The target is RL22 from Hepatospora eriocheir, or possibly one domain of it: MSNSEVLNQNDERTFTVNFKNQVEDGLITSQSLIDFLKDKVKIRNRKEVAMNEIAYVDNETGINIVTKRENLHKQNLKKYLQRFLKTKGYGQFCRVSGDGSDLIEFQYRNVQQEETNEQ

The starting binder was an antibody Fv: VH: QVQLVQSGGEVKKPGASVKVSCKASGYNFTKSNISWVRQAPGQGLEWMGWILTDDGSAKYAQKVQGRVSMTIDTHTSTANMELRSLRSDDTAVYYCAKMDIYEFLGFRNGVSDVWGQGTTVTVSS VL: DVVMTQSPLSLPVTLGQPASISCRSSQSLVNSDGNRKLSWFQQRPGQSPRRLIYKGSNRDSGVPDRFSGSGSGTDFTLKISRVEAEDVGVYYCMQTPQGPYTFGGGTKVEIK

Modelled complex:
Amino acid sequence: MSNSEVLNQNDERTFTVNFKNQVEDGLITSQSLIDFLKDKVKIRNRKEVAMNEIAYVDNETGINIVTKRENLHKQNLKKYLQRFLKTKGYGQFCRVSGDGSDLIEFQYRNVQQEETNEQ
Amino acid sequence: QVQLVQSGGEVKKPGASVKVSCKASGYNFTKSNISWVRQAPGQGLEWMGWILTDDGSAKYAQKVQGRVSMTIDTHTSTANMELRSLRSDDTAVYYCAKMDIYEFLGFRNGVSDVWGQGTTVTVSS
Amino acid sequence: DVVMTQSPLSLPVTLGQPASISCRSSQSLVNSDGNRKLSWFQQRPGQSPRRLIYKGSNRDSGVPDRFSGSGSGTDFTLKISRVEAEDVGVYYCMQTPQGPYTFGGGTKVEIK
Repeated sequence: MSNSEVLNQNDERTFTVNFKNQVEDGLITSQSLIDFLKDKVKIRNRKEVAMNEIAYVDNETGINIVTKRENLHKQNLKKYLQRFLKTKGYGQFCRVSGDGSDLIEFQYRNVQQEETNEQ
Repeated sequence: QVQLVQSGGEVKKPGASVKVSCKASGYNFTKSNISWVRQAPGQGLEWMGWILTDDGSAKYAQKVQGRVSMTIDTHTSTANMELRSLRSDDTAVYYCAKMDIYEFLGFRNGVSDVWGQGTTVTVSS
Repeated sequence: DVVMTQSPLSLPVTLGQPASISCRSSQSLVNSDGNRKLSWFQQRPGQSPRRLIYKGSNRDSGVPDRFSGSGSGTDFTLKISRVEAEDVGVYYCMQTPQGPYTFGGGTKVEIK
């Protein structure tokens, strides 16, 4: 039926999103992020396709996101994660960080230099 | 003024359930999490879990996992903790406490926590 | 689980004198972000607990500056530079880096 099943033995990608520090600080739960992603992420502009083709797994210190490589690119995932942080109100002190790997982390911004325009 | 006011004390039999409420006033309820901590008679403090008041997601201590449910009602600014299948060693004073996320992290200023007055739950035959 | 050990269990102190409370964890409490995930709480007789110190050394809002926290790794100290009558109570440390979050057994501070 599907040639992609035979020819694409390595077509899946697993992203790991690590936010252990934010869970421990009482800011984020894995379920909160999973619910956000299920509500927002679309494949080919279709949410129901994303719900069927993306698996979100709670891994205690964050989540794993498992899908086909064509379904979700790292840059798009980072945009969703940045949107999540903004929706939570954390954009000023928390950022999405990642290199060229499948590991993405939430990191606190450097707070030694306080913002002067917060009134 | 910022306050957390808890429901009154309760006496329960083993196997029953208890629901402790924690009503917040004087601040934006959805901007802080609520932690639940209990203290058995003559004992120290024991963390039970916390709930995010903006989305209602929670994390529970392993010891009470499966028996506890924490919920929020943003319309009444109330956090609730339900403990099921009560045992005699669940006899304790139960506290709710809030933290302001921004002030907790030191982004602007440190913030004092606010605790409820405590709710005594007695489990006895 | 992370075990938190406090000493001493009881600490009688003369008014105006310093007090020092120790807390030792079975594992390091310094996370990958460099933060010390250790808090100190005060519970006065008949009252709810109150957080004094978070992240090892940061005072909560409204906490007098006679309270200070120090330490890193597995060894942490709460100091009161000059004990006042209102400082009577039980003091607890708490760790947050590892679930389940755990409190120390408490140190009862009382006036001689």

Residues are numbered sequentially along each chain, not by an antibody scheme. All structures and binding effects here came from computation rather than measurement.

The site centred on target residues K20 to T29, running from helix into loop, together with S32, K88 and a patch around F93 and Y108. The heavy-chain CDRs covered the target's loop, K88 and the aromatic patch, while the light chain met target N21, E24 and D25.

## Design 1: heavy-chain M99R

Against the starting design, M99R had the advantage in predicted binding. The CDR-H3 methionine had made no steady target contact, whereas arginine hydrogen-bonded to the backbone of target D25. A long side chain ending in hydrogen-bond donors probably suited this acidic stretch. The variant became the working design.

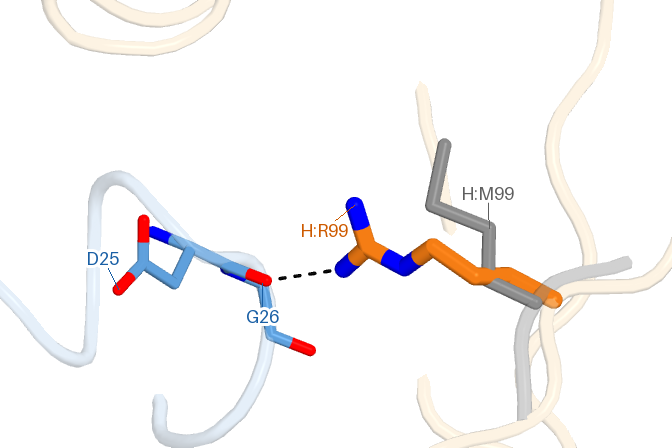
Heavy-chain M99R beside target D25 and G26, with the old side chain gray, the new one orange and target residues blue. These views use one predicted model apiece and draw its polar contacts as dashes; the text counts only contacts that most of the models share.

## Design 2: light-chain Y101K

Y101K was scored against the working design, and its predicted binding was equivalent. The CDR-L3 tyrosine had hydrogen-bonded to the backbone of target E24, while lysine found no lasting partner. That bond seemed dispensable, but a positive charge brought no gain, and tyrosine stayed.

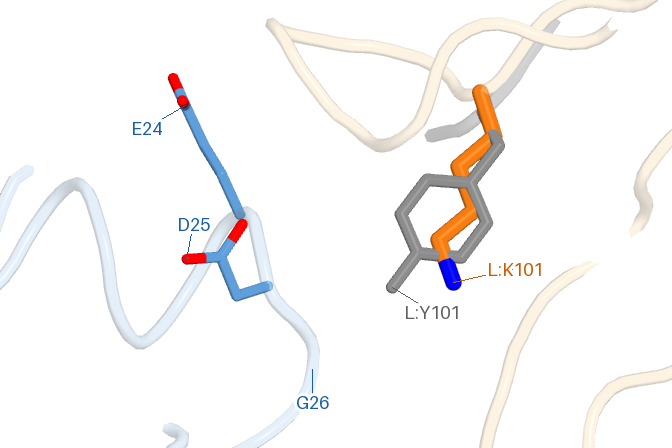
Light-chain Y101K with target E24, D25 and G26.

## Design 3: heavy-chain L52I + light-chain S32A

Set against the working design, this pair was a weaker binder in the model. In CDR-H2, leucine had rested against target L27, I28 and T29, and isoleucine shifted to G26, L27 and I28. In CDR-L1, alanine lacked the hydroxyl that had bonded to target N21. Either change could have been costly, and neither was kept.

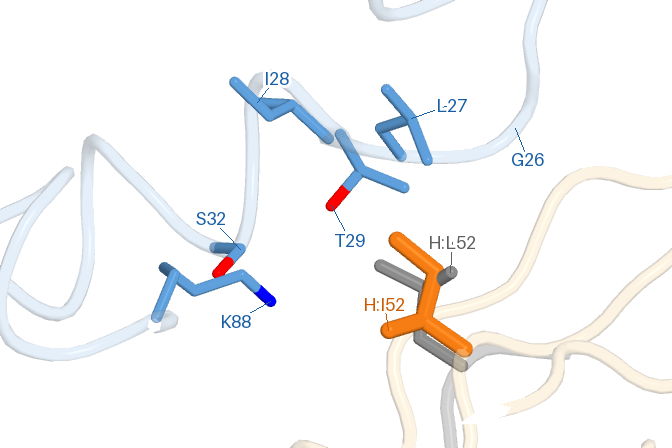
Heavy-chain L52I with target G26 to T29, S32 and K88.

## Design 4: light-chain D33S + K55R

With D33S + K55R in the sequence, predicted affinity was lower. Serine removed a negative charge near target D25, but also the aspartate's packing against target Y108. Position 55, in CDR-L2, made no steady contact with either side chain. Elsewhere, heavy-chain R99 lost its bond to target D25, so such indirect losses may have outweighed any relief of repulsion. Both swaps were dropped.

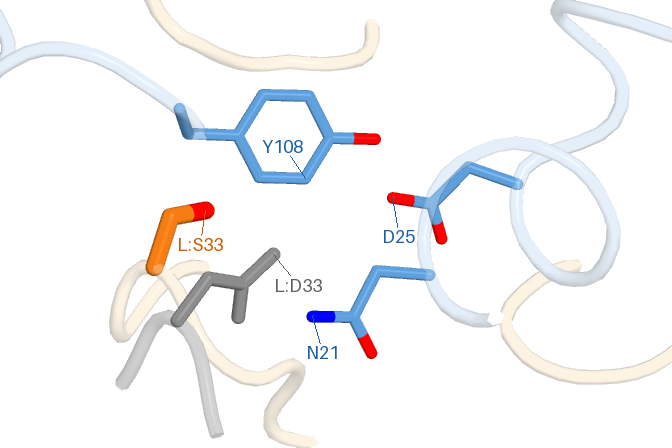
Light-chain D33S with target N21, D25 and Y108.

## Design 5: light-chain P97V

Carrying P97V, the binder was predicted to bind more readily. Proline and valine alike only grazed target K20 and E24, but nearby light-chain G99 gained a backbone hydrogen bond to target E24. Removing the proline ring may have let CDR-L3 settle against the helix. The swap joined the working design.

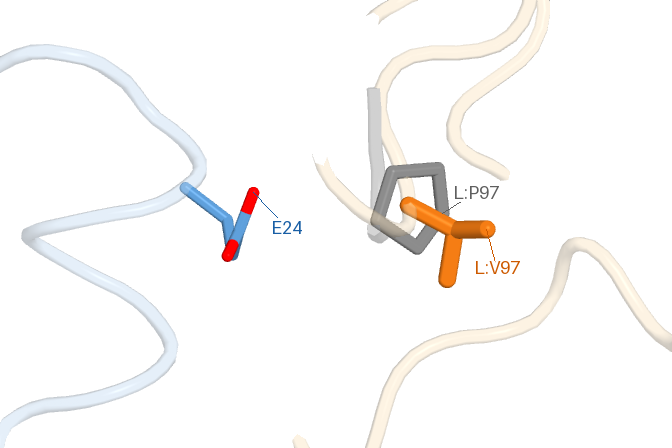
Light-chain P97V beside target E24.

## Design 6: heavy-chain L52F

Between L52F and the working design, the predicted advantage went to the working design by a wide margin. Leucine had fitted against target L27 and I28, but with phenylalanine the complex could not be modelled reliably. The ring was plausibly too bulky, although there were no trustworthy contacts to confirm this. Leucine stayed.

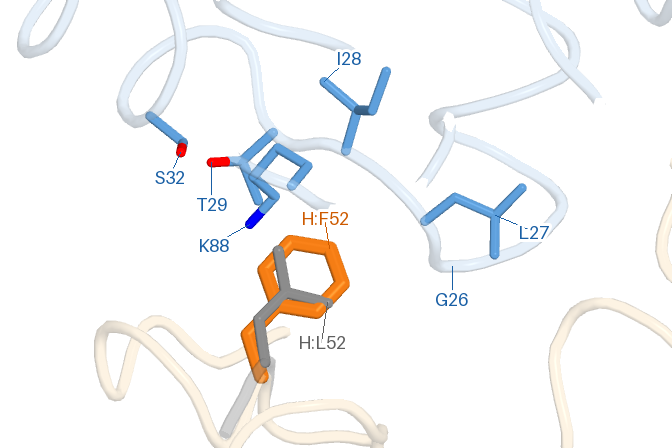
Heavy-chain L52F with target G26 to T29, S32 and K88.

## Design 7: heavy-chain F104Y

The computed binding of F104Y was judged about equal to the working design's. Both rings lay against target D25 from CDR-H3, and tyrosine added a hydrogen bond to it. An exposed hydrogen bond often just replaces one to water, which may explain the tie. The swap was not adopted.

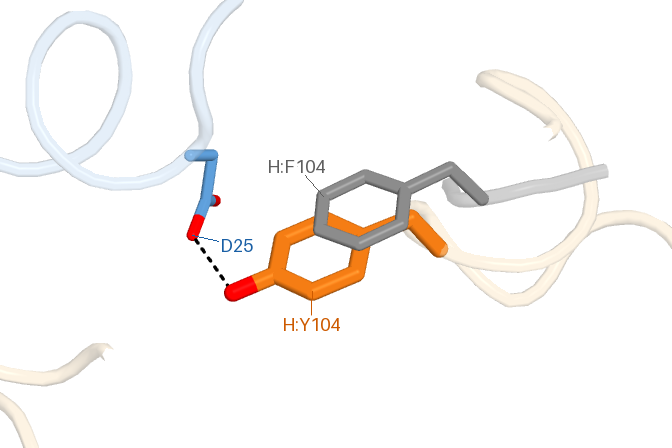
Heavy-chain F104Y beside target D25.

## Design 8: heavy-chain D55E + light-chain G99K

This variant was predicted to be a much weaker binder than the working design. In CDR-H2, glutamate preserved the aspartate's hydrogen bond to target S32 and salt bridge to target K88, though heavy-chain S57 lost its own bond to that serine. In CDR-L3, lysine gave up glycine's backbone bond to target E24 and only brushed target V23. That made G99K the likelier cause, but the swaps were not tested apart. Both were discarded.

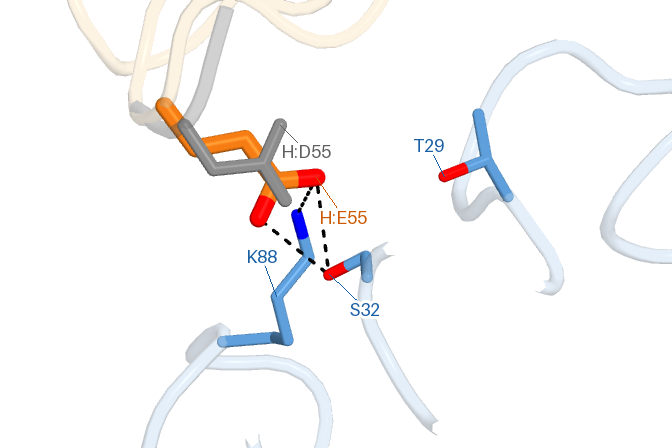
Heavy-chain D55E with target T29, S32 and K88.

## Design 9: heavy-chain K59D + light-chain Y101L

Once these two swaps were in, modelled affinity fell sharply. Position 59, in CDR-H2, touched the target only lightly before and after. Leucine lost the tyrosine's hydrogen bond and most of its packing at target E24. Since Y101K had shed that bond without penalty, the charge reversal at 59 was a reasonable but unproven suspect. The working design stood.

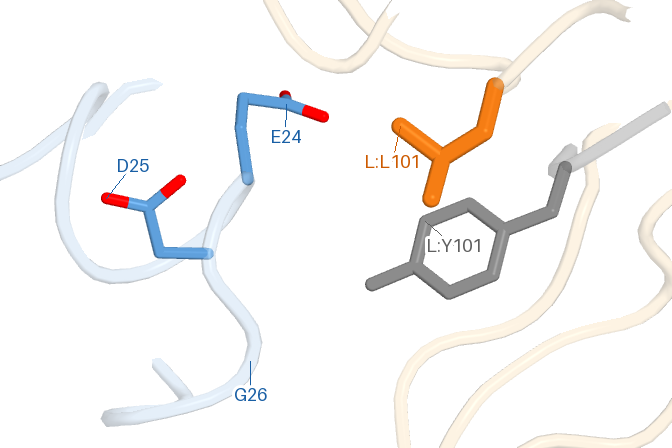
Light-chain Y101L with target E24, D25 and G26.

## Design 10: light-chain N31D

With N31D, the binder was expected to bind much as before. In CDR-L1, aspartate traded asparagine's hydrogen bond to target N21 for packing, and placed a negative charge near target D25. Meanwhile, light-chain D33 bonded to target N21 and light-chain Q98 to target K20. Gains and losses apparently cancelled, and asparagine remained.

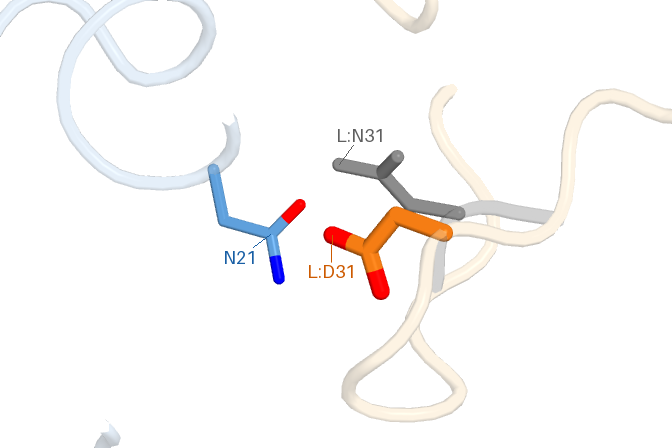
Light-chain N31D beside target N21.

## Design 11: heavy-chain D54S + D55N

In predicted binding, the working design held a large advantage over D54S + D55N. Both CDR-H2 aspartates had formed salt bridges with target K88, and the neutral pair yielded no dependable model of the complex. Negative charge here probably anchored the loop, though whether one aspartate would suffice was untested. Both aspartates were retained.

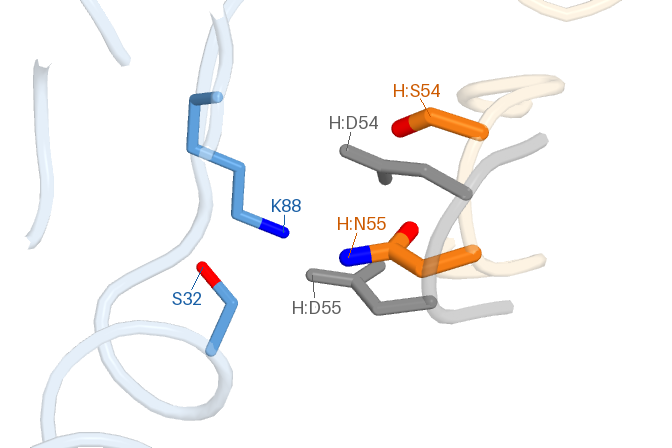
Heavy-chain D54S + D55N with target S32 and K88.

## Design 12: heavy-chain S57Q

Scored against the working design, S57Q came out level in predicted binding. The CDR-H2 serine had hydrogen-bonded to target T29 and S32. Glutamine still packed against target T29, but reached on to touch target Q31 and bond to target D35. This looked like an even exchange of polar partners, and serine stayed.

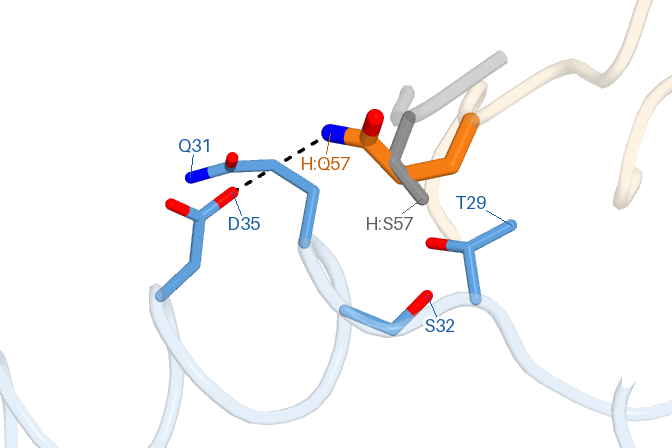
Heavy-chain S57Q with target T29, Q31, S32 and D35.

## Design 13: heavy-chain G106R + light-chain N35D

Compared with the working design, this variant was a stronger binder by prediction. Neither old residue had held a steady contact. The new CDR-H3 arginine just grazed target F93, and the CDR-L1 aspartate still had no target partner. Around them, heavy-chain K31 bonded to the backbone of target K88, heavy-chain R108 packed against target Y108, and light-chain D33 left the like charge of target D25 and bonded to target N21. The benefit seemed indirect and could not be assigned to either swap. Both entered the working design.

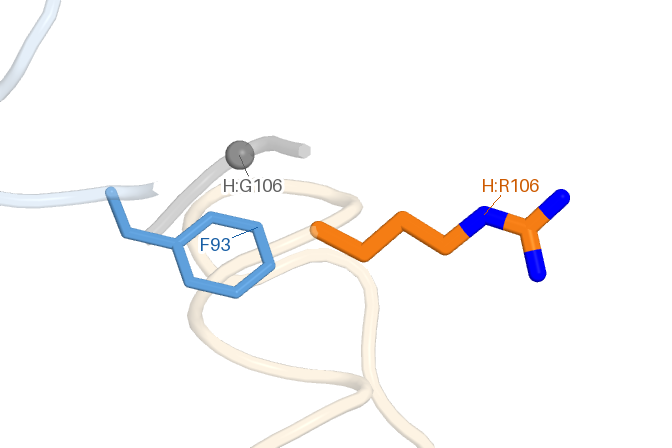
Heavy-chain G106R near target F93, with the old binder laid onto the new pose.

## Design 14: heavy-chain L105P

With L105P in place, affinity was computed to be lower. The CDR-H3 leucine had nestled against target Y90, F93 and Y108, whereas proline met target E115 instead. Neighbouring heavy-chain F104 also left target D25 and L27 for Y108. Proline probably both withdrew a good hydrophobic fit and reshaped the loop, and it was not kept.

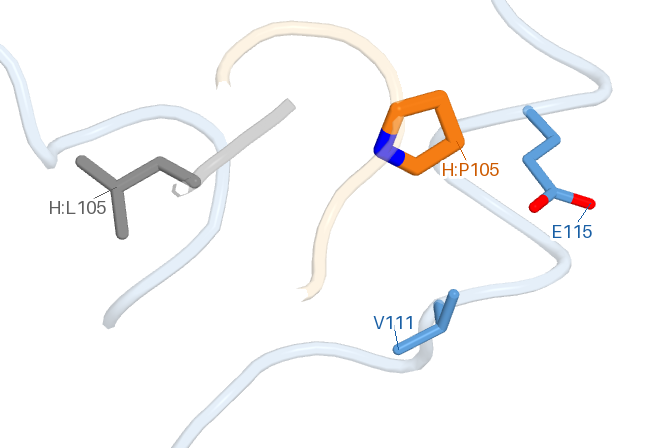
Heavy-chain L105P with target V111 and E115, with the old binder laid onto the new pose.

## Design 15: heavy-chain S57A

Given S57A, the binder was predicted to bind about as readily as before. Alanine lost the hydrogen bond to target T29 but still packed against it. As with glutamine, the serine hydroxyl appeared optional. The working design was unchanged.

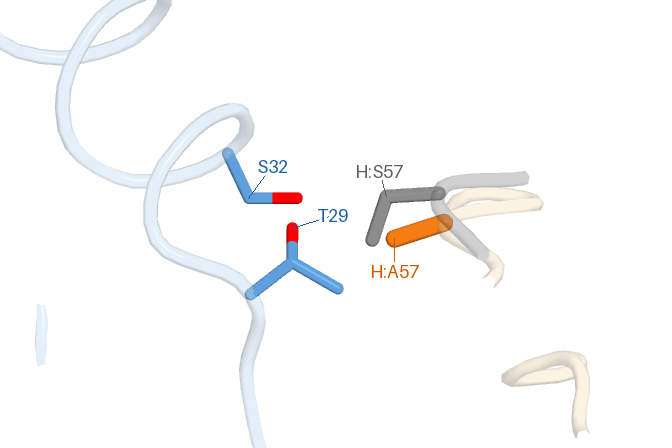
Heavy-chain S57A with target T29 and S32.

## What the target favors

The best design was design 13, carrying heavy-chain M99R + G106R and light-chain P97V + N35D. Its interface was modelled with confidence, and its predicted binding was far better than the starting design's.

Its sequence was: VH: QVQLVQSGGEVKKPGASVKVSCKASGYNFTKSNISWVRQAPGQGLEWMGWILTDDGSAKYAQKVQGRVSMTIDTHTSTANMELRSLRSDDTAVYYCAKRDIYEFLRFRNGVSDVWGQGTTVTVSS VL: DVVMTQSPLSLPVTLGQPASISCRSSQSLVNSDGDRKLSWFQQRPGQSPRRLIYKGSNRDSGVPDRFSGSGSGTDFTLKISRVEAEDVGVYYCMQTVQGPYTFGGGTKVEIK

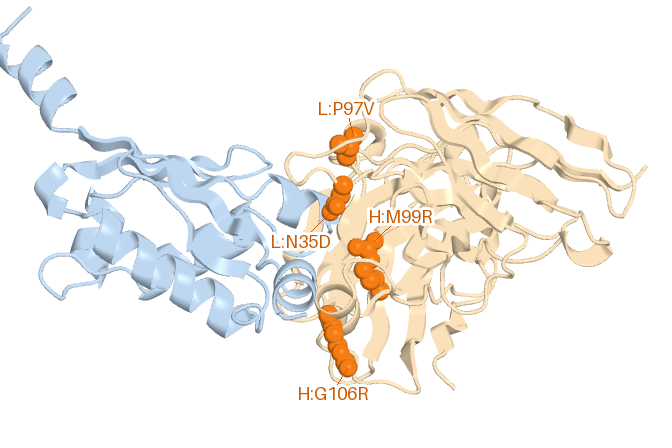
The whole final complex, with the target pale blue, the binder pale orange and the side chains that differ from the start as orange spheres.

On the heavy chain, the predictions favored arginine at 99 for the backbone of target D25, and acidic residues at 54 and 55 for target K88. They favored leucine at 52 against target L27 and I28, and at 105 against the aromatic patch. On the light chain, they preferred valine to proline at 97, with glycine 99 bonding to target E24. Heavy-chain R106 and light-chain D35 were supported only as a pair.

Heavy-chain 57 and 104 and light-chain 31 tolerated the swaps tried, and extra hydrogen bonds did not guarantee a predicted gain. The predictions argued against an aromatic ring at heavy-chain 52, proline at heavy-chain 105, and neutralizing both aspartates that faced target K88. Heavy-chain K59D and light-chain G99K also deserve caution, though each was seen only alongside another swap.